The target was a YgiT-type zinc finger domain-containing protein from unclassified Spirochaetota.

Target sequence: MNIKQCPLCHNEVILGTALFSAELGEGVLIVKNVPATICPVCGEKWFDHETMIKLEAVADNARSRHALIEVVAFDAA

Starting nanobody, numbered sequentially along the chain: DVQLVESGGGLVQAGGSLGLSCAASGTTSSRNIMGWYRQAPGKQREMVATSNHRGRTYYADSAKGRFTISRDNAKNTVYLQMNSLKPEDTAVYYCNYVPRFGYYYYGEYWGQGTQVTVSS

Co-folded model of the target and the binder:
Amino acid sequence: MNIKQCPLCHNEVILGTALFSAELGEGVLIVKNVPATICPVCGEKWFDHETMIKLEAVADNARSRHALIEVVAFDAA
Amino acid sequence: DVQLVESGGGLVQAGGSLGLSCAASGTTSSRNIMGWYRQAPGKQREMVATSNHRGRTYYADSAKGRFTISRDNAKNTVYLQMNSLKPEDTAVYYCNYVPRFGYYYYGEYWGQGTQVTVSS
Repeated sequence: MNIKQCPLCHNEVILGTALFSAELGEGVLIVKNVPATICPVCGEKWFDHETMIKLEAVADNARSRHALIEVVAFDAA
Repeated sequence: DVQLVESGGGLVQAGGSLGLSCAASGTTSSRNIMGWYRQAPGKQREMVATSNHRGRTYYADSAKGRFTISRDNAKNTVYLQMNSLKPEDTAVYYCNYVPRFGYYYYGEYWGQGTQVTVSS
């Protein structure tokens, strides 16, 4: 991402990892170690487009299997 | 995908005013951040002003008191009114759009930029 300062609080952002959570209708998906740009002051998190596409794919797969609770690690490849 | 259409740049005398606008179209979200950044030759791109969908704003110190950011959420459009322009305001001004879905911001979108030149 080209953003170097948080657009909300203007502090310098950092590159790190975040936990992603989403409801899957009746189930819950948690994806660990997701690459993110993070504001260390306000806690807001940004995912780039490639990361977003991968997260959507993980969620779609878990939903199609009717997973009730699924916890996986993010696959950067 | 989101497309950003910028307008309003140009040449103006020092002390003058310009208004910039930027409209977002495509896969937009109701919760988002729009803003204006600028880049002068040989310098890094810097944040000028930002506004979220609820009207929370930020201004860089160099813009405070002279520039006003505003939005029309119905049109997904952000504006920057620049008054009391100085030669040091000369730069390419870029519109920025950052959508939010759920609890997270996804991606970043940039306009192609519009040149603002302030002559002495």

Nothing here was measured experimentally; all structures and binding effects were predicted by computation.

The first variant combined Y58T and Y105K, and predicted affinity was lower. In the starting binder, Tyr58 of CDR2 had no stable contact, while Tyr105 of CDR3 lay against target Leu8, Glu44 and Trp46 and formed backbone hydrogen bonds with target Lys45 and Phe47. The variant could not be placed reliably, and neither edit was isolated. The starting design remained the incumbent.

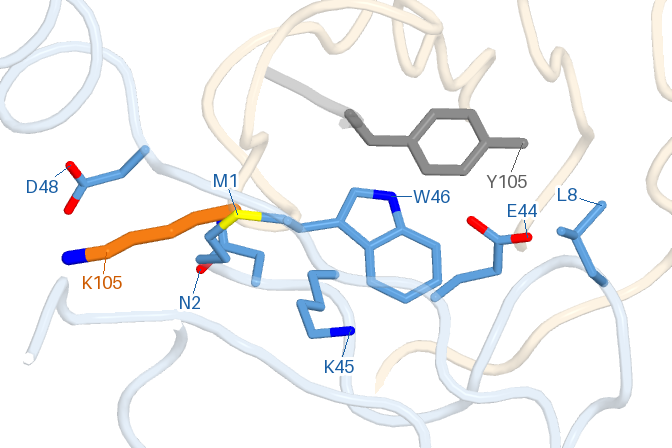
Y105K is overlaid on the earlier pose, with the old side chain gray, the new one orange and target residues, including Leu8, Glu44 and Trp46, blue. Each close-up shows one of several predicted models, with close polar atoms joined by dashes; the description keeps to bonds found in a majority of the models.

E108V was predicted to be neutral and was not kept. Glu108 in CDR3 had rested against Met1 and Asn2 at the target's N-terminus. Valine removed a negative charge and shortened the side chain, but the binding geometry was too uncertain to assign new contacts.

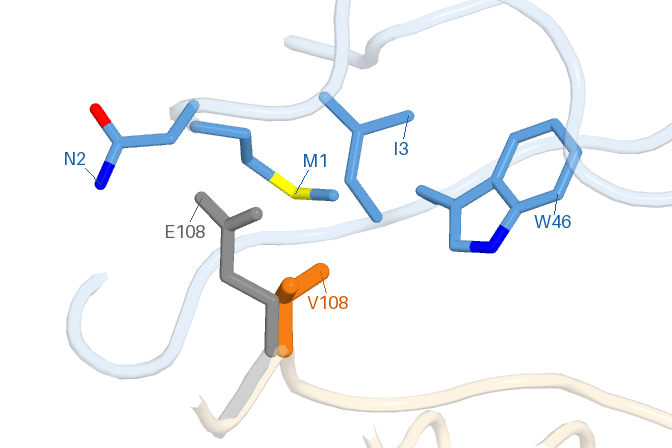
E108V is shown on the earlier pose beside target Met1, Asn2 and Ile3.

With Y109T, the modelled interaction stayed about as strong, and the incumbent stood. The binder's Tyr109 had leaned on target His49, whereas the smaller threonine found no consistent partner. This suggested that the ring's contact contributed little.

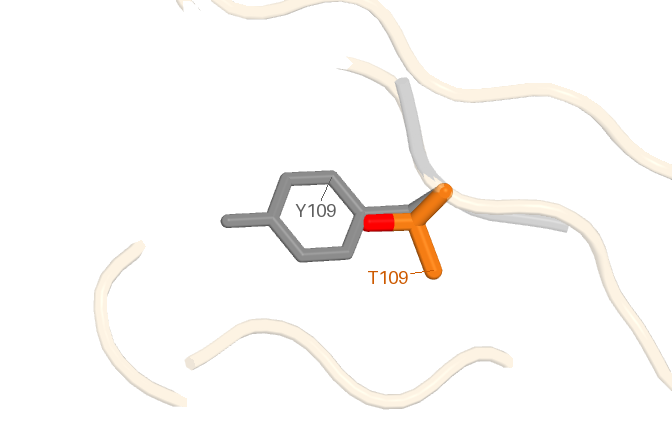
Y109T is shown with the old binder on the new pose and no target residue close enough to draw.

Y58S was predicted to be harmless but offered no gain, so it was set aside. The binder's tyrosine had lacked a steady contact, and serine only grazed target Pro7, Leu8 and His10. The starting design apparently depended little on this ring.

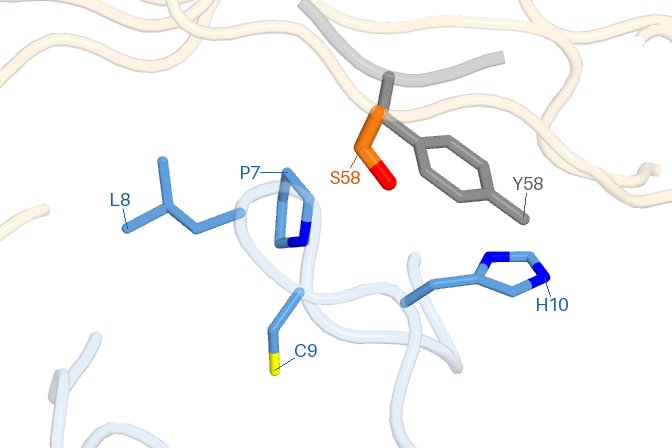
Y58S appears beside target Pro7, Leu8, Cys9 and His10.

Y106W left predicted affinity about the same and was not adopted. Tyr106 in CDR3 had sat against target Phe47 and Met52, a hydrophobic patch formed by a strand and a helix. No dependable pose emerged to show whether the larger tryptophan fitted there.

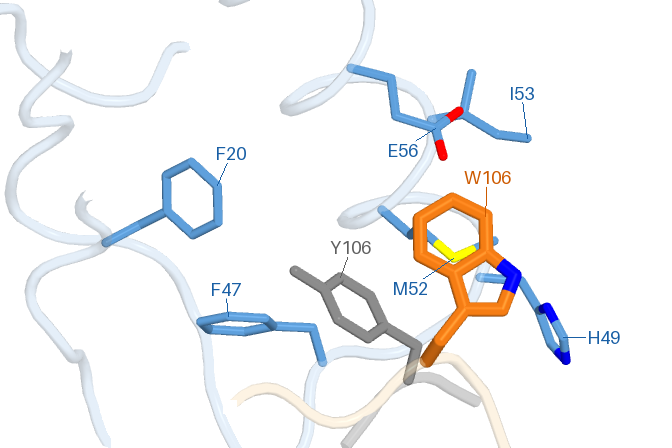
Y106W is overlaid on the earlier pose near target Phe20, Phe47, His49 and Met52.

The next edit, E108S, was predicted to be neutral, leaving the incumbent in place. The model did not establish whether serine preserved the glutamate's contacts with target Met1 and Asn2. As with valine, the result suggested that the starting binder did not need a charge here.

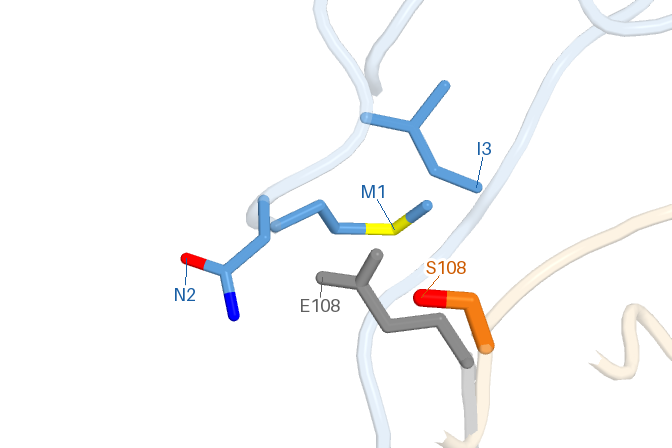
E108S is drawn on the earlier pose with target Met1, Asn2 and Ile3.

R100F and Y106L together were expected to leave affinity roughly unchanged and were not kept. The binder's Arg100 salt bridge to target Glu44 gave way to Phe100 lying against target Trp46, and Leu106 did not hold the patch at target Phe47 and Met52. As the pose shifted, binder Tyr104 lost target Leu19 and Phe20, and binder Tyr105 lost target Glu44. New contacts may have compensated: Glu44 gained a salt bridge from binder Arg31 and a hydrogen bond from binder Asn52, while binder Thr50 met target Leu8.

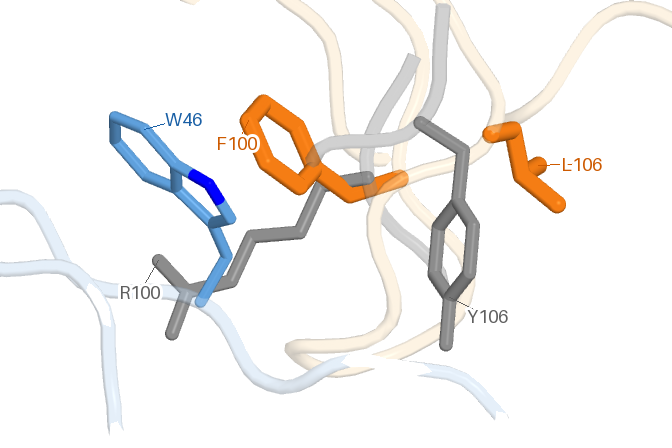
Y106L and R100F are shown with target Trp46, the old binder overlaid on the new pose.

Y106F made the modelled interaction much stronger, and this variant became the incumbent. Phenylalanine contacted target Phe47 and Met52 just as tyrosine had. Elsewhere, target His10 gained a hydrogen bond from binder Tyr58 and lost contact with binder Met47. A ring without a hydroxyl plausibly suited the nonpolar patch better, since burying a polar group costs its bonds to water, though the contacts did not fully explain so large a gain.

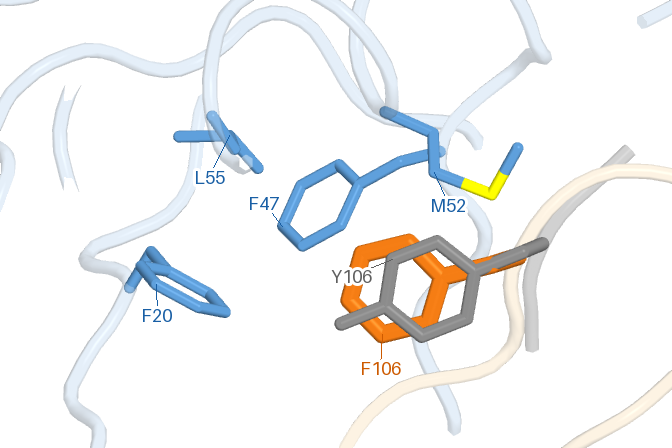
Y106F appears among target Phe20, Phe47, Met52 and Leu55.

E108V, now made alongside Phe106, was predicted to be strongly deleterious and was rejected. The incumbent's Glu108 only brushed target Met1, Asn2, Ile3 and His49, and the variant had no trustworthy pose. Such light contacts did not explain why a previously neutral edit cost so much.

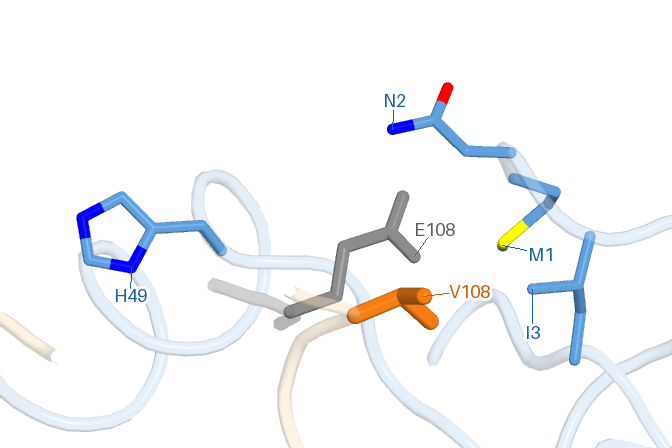
E108V is shown with target Met1, Asn2, Ile3 and His49.

Predicted affinity was far lower with Y105R, so the binder kept Tyr105. Its ring had covered target Glu44 and Trp46 while its backbone paired with target Lys45 and Phe47. Arginine could in principle have formed a salt bridge with that glutamate, but no reliable complex emerged. Aromatic packing probably mattered more than complementary charge.

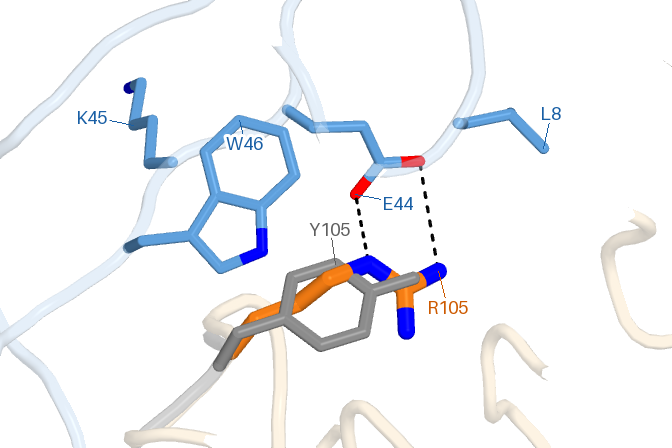
Y105R is drawn near target Leu8, Glu44, Lys45 and Trp46.

Y104K was expected to reduce affinity sharply and was discarded. The binder's Tyr104 had nestled against target Phe20, Lys45 and Phe47 and hydrogen-bonded to the backbone of target Leu19 and Ser21. The variant's placement was unresolved, but a flexible, positive lysine seemed a poor substitute among aromatic rings and beside another lysine.

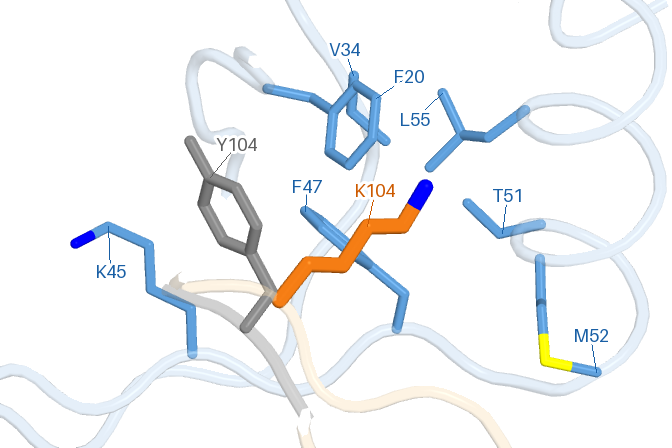
Y104K is overlaid on the earlier pose near target Phe20, Lys45 and Phe47.

For N52D, the prediction was neutral, and the incumbent was retained. Asn52 in CDR2 had only skimmed target Leu8, and aspartate sat more firmly against it. That leucine also gained contact with binder Tyr105 and lost its packing with binder Arg56, so the changes may have cancelled.

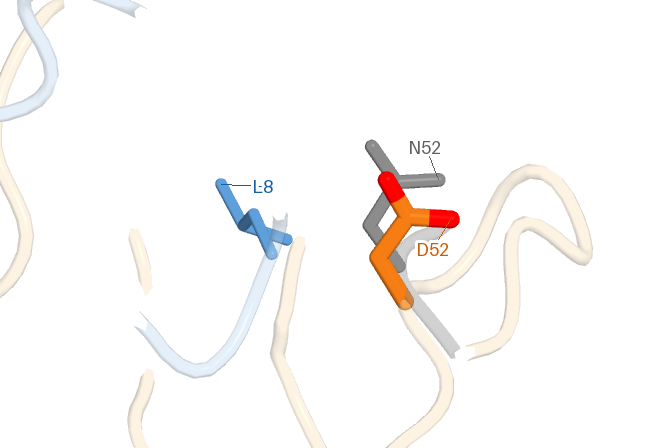
N52D appears next to target Leu8.

G107D was predicted to be very harmful and was dropped. The binder's Gly107 had been hydrogen-bonded to target Phe47, backbone to backbone, and the variant gave no credible pose. So close an approach between main chains probably left little room for a side chain, particularly a charged one.

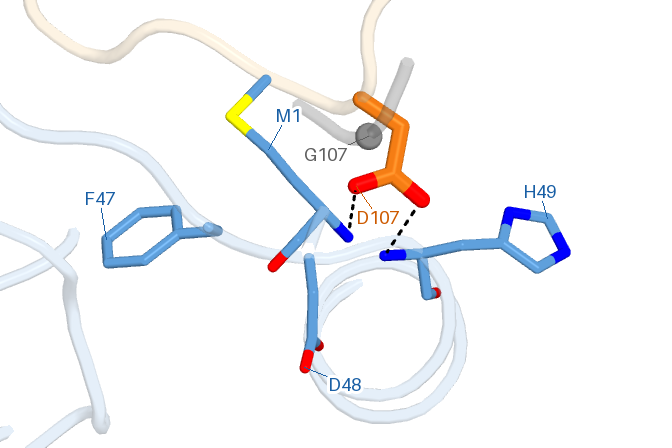
G107D is shown with target Met1, Phe47, Asp48 and His49.

With G107P, the modelled interaction became much weaker, and glycine stayed. The binder adopted a different pose in which Pro107 had no lasting contact, losing the bond to target Phe47. Proline lacks an amide hydrogen and restricts the backbone, either of which could have disrupted pairing with the target strand.

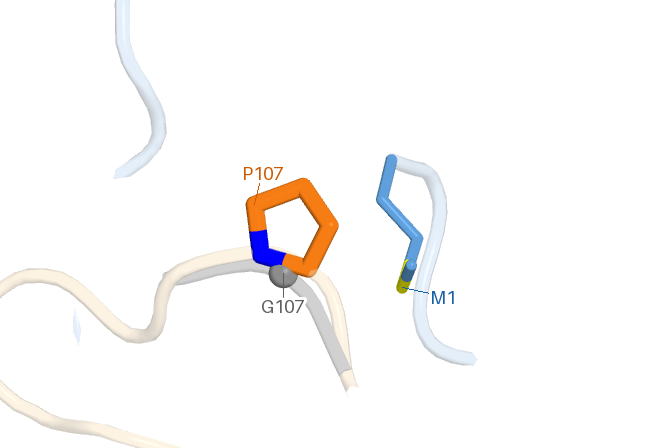
G107P is drawn near target Met1, with the old binder on the new pose.

V98T was predicted to be beneficial and joined Y106F in the incumbent. At this CDR3 position, valine and threonine both touched target Trp46 only lightly. The edit exchanged a methyl group for a hydroxyl while preserving the branched shape, and the contacts left the gain unexplained.

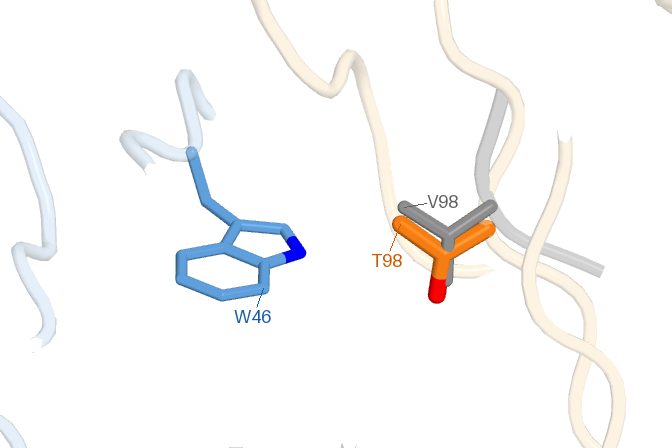
V98T appears beside target Trp46.

Y58F and E108V together were expected to enhance affinity, and both were carried forward. Binder Phe58 stayed against target His10 without the tyrosine's hydrogen bond. Binder Glu108 had contacted target Met1 and hydrogen-bonded to the backbone of target Asn2 and, through its own backbone, to target His49. Val108 instead lay against target Met1 and Ile3. Binder Thr98 also gained a hydrogen bond to target Trp46, while binder Tyr109 lost target His49. Nonpolar packing may have outweighed the lost bonds, but neither edit could be credited alone, especially as E108V had given no gain in earlier backgrounds.

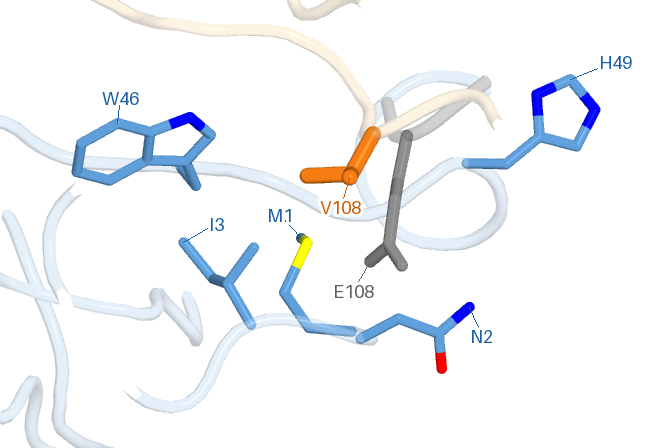
E108V is shown among target Met1, Asn2, Ile3, Trp46 and His49.

T50V lowered predicted affinity greatly and was rejected. Thr50 in CDR2 had hydrogen-bonded to the backbone of target Pro7, and the variant could not be positioned with confidence. Because valine has nearly the same shape but no hydroxyl, loss of that bond was the likely cause.

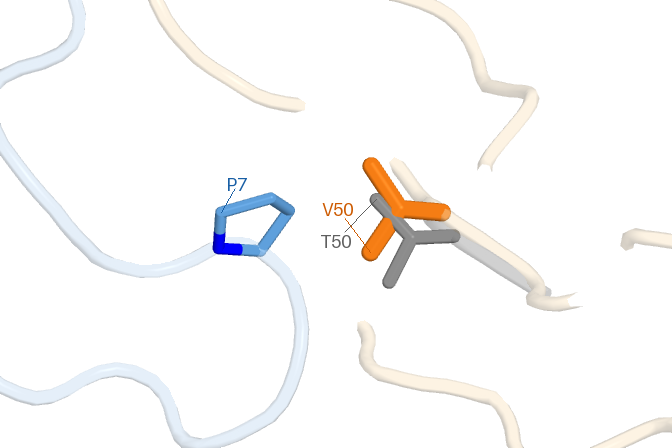
T50V is drawn beside target Pro7.

Y105S was predicted to be highly deleterious, and the incumbent held. The variant's pose was uncertain. Serine could in principle keep the backbone bonds to target Lys45 and Phe47, but was too small to cover target Glu44 and Trp46. Taken with the lysine and arginine variants, this suggested that the ring helped hold the paired backbone in place.

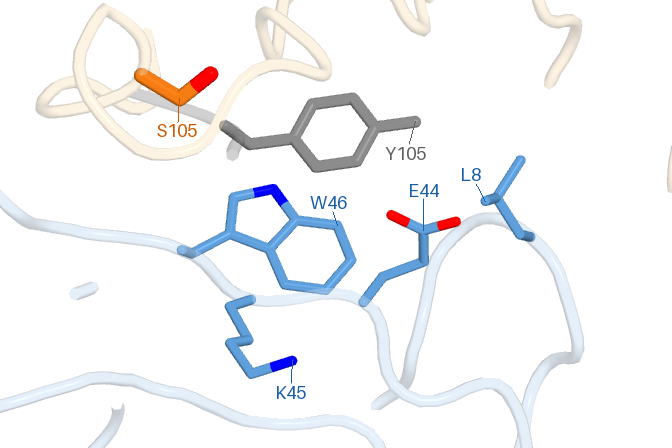
Y105S is overlaid on the earlier pose with target Leu8, Glu44, Lys45 and Trp46.

Combining I33Y and R100N made the modelled interaction far weaker, and neither edit was kept. Ile33 in CDR1 had fitted against target Pro7 and Leu8, and binder Arg100 had formed a salt bridge with target Glu44. No reliable arrangement was found for the variant. Crowding by tyrosine, loss of the charge pair, or both could have been responsible.

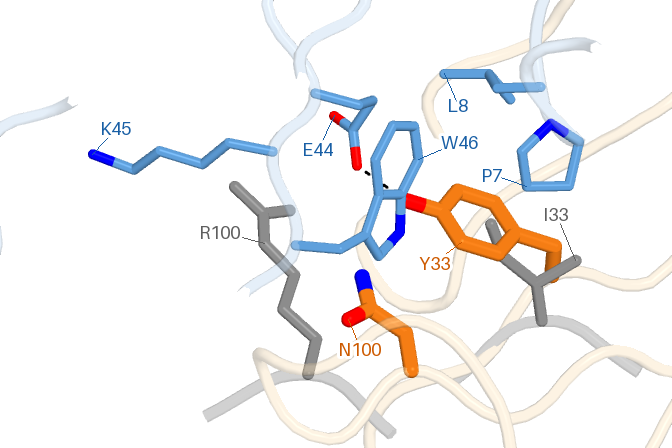
I33Y and R100N appear with target Pro7, Leu8, Glu44, Lys45 and Trp46.

The best design overall carried Y58F, V98T, Y106F and E108V. Its predicted binding was far better than that of the starting nanobody, and its interface was modelled with moderate confidence.

Final sequence: DVQLVESGGGLVQAGGSLGLSCAASGTTSSRNIMGWYRQAPGKQREMVATSNHRGRTFYADSAKGRFTISRDNAKNTVYLQMNSLKPEDTAVYYCNYTPRFGYYYFGVYWGQGTQVTVSS

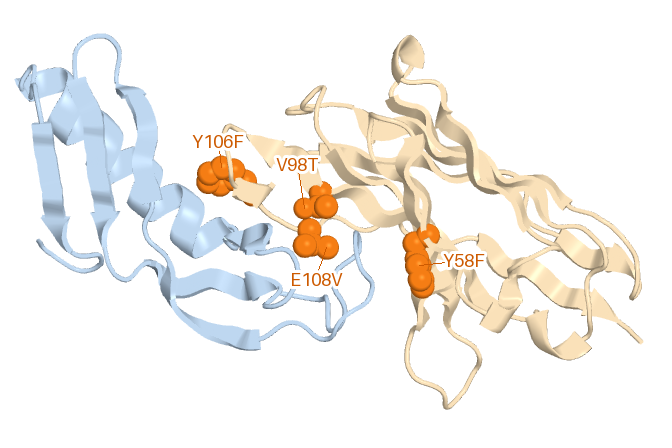
The final complex is shown with the target pale blue, the binder pale orange and the side chains that differ from the start as orange spheres.

The predictions favored a binder whose CDR3 paired its backbone with the target strand at Lys45 and Phe47 and covered the surrounding surface with aromatic rings. That meant binder Tyr104 for packing and hydrogen bonding around target Phe20, binder Tyr105 over target Glu44 and Trp46, a nonpolar phenylalanine at binder position 106 against target Phe47 and Met52, and glycine at 107. Outside that loop, they favored a hydroxyl at binder position 50 to reach the backbone of target Pro7.

Threonine was preferred to valine at binder position 98, near target Trp46. Binder Phe58 against target His10 and binder Val108 against target Met1 and Ile3 were supported only as a pair, and the effect of Val108 depended on its background. The case for keeping the binder's aliphatic Ile33 and positive Arg100 likewise rested on a joint change, and another variant lost the arginine without a net predicted cost. The clearest things to avoid were lysine at binder position 104, positive or small polar side chains at 105, aspartate or proline at 107, and removal of the hydroxyl at 50.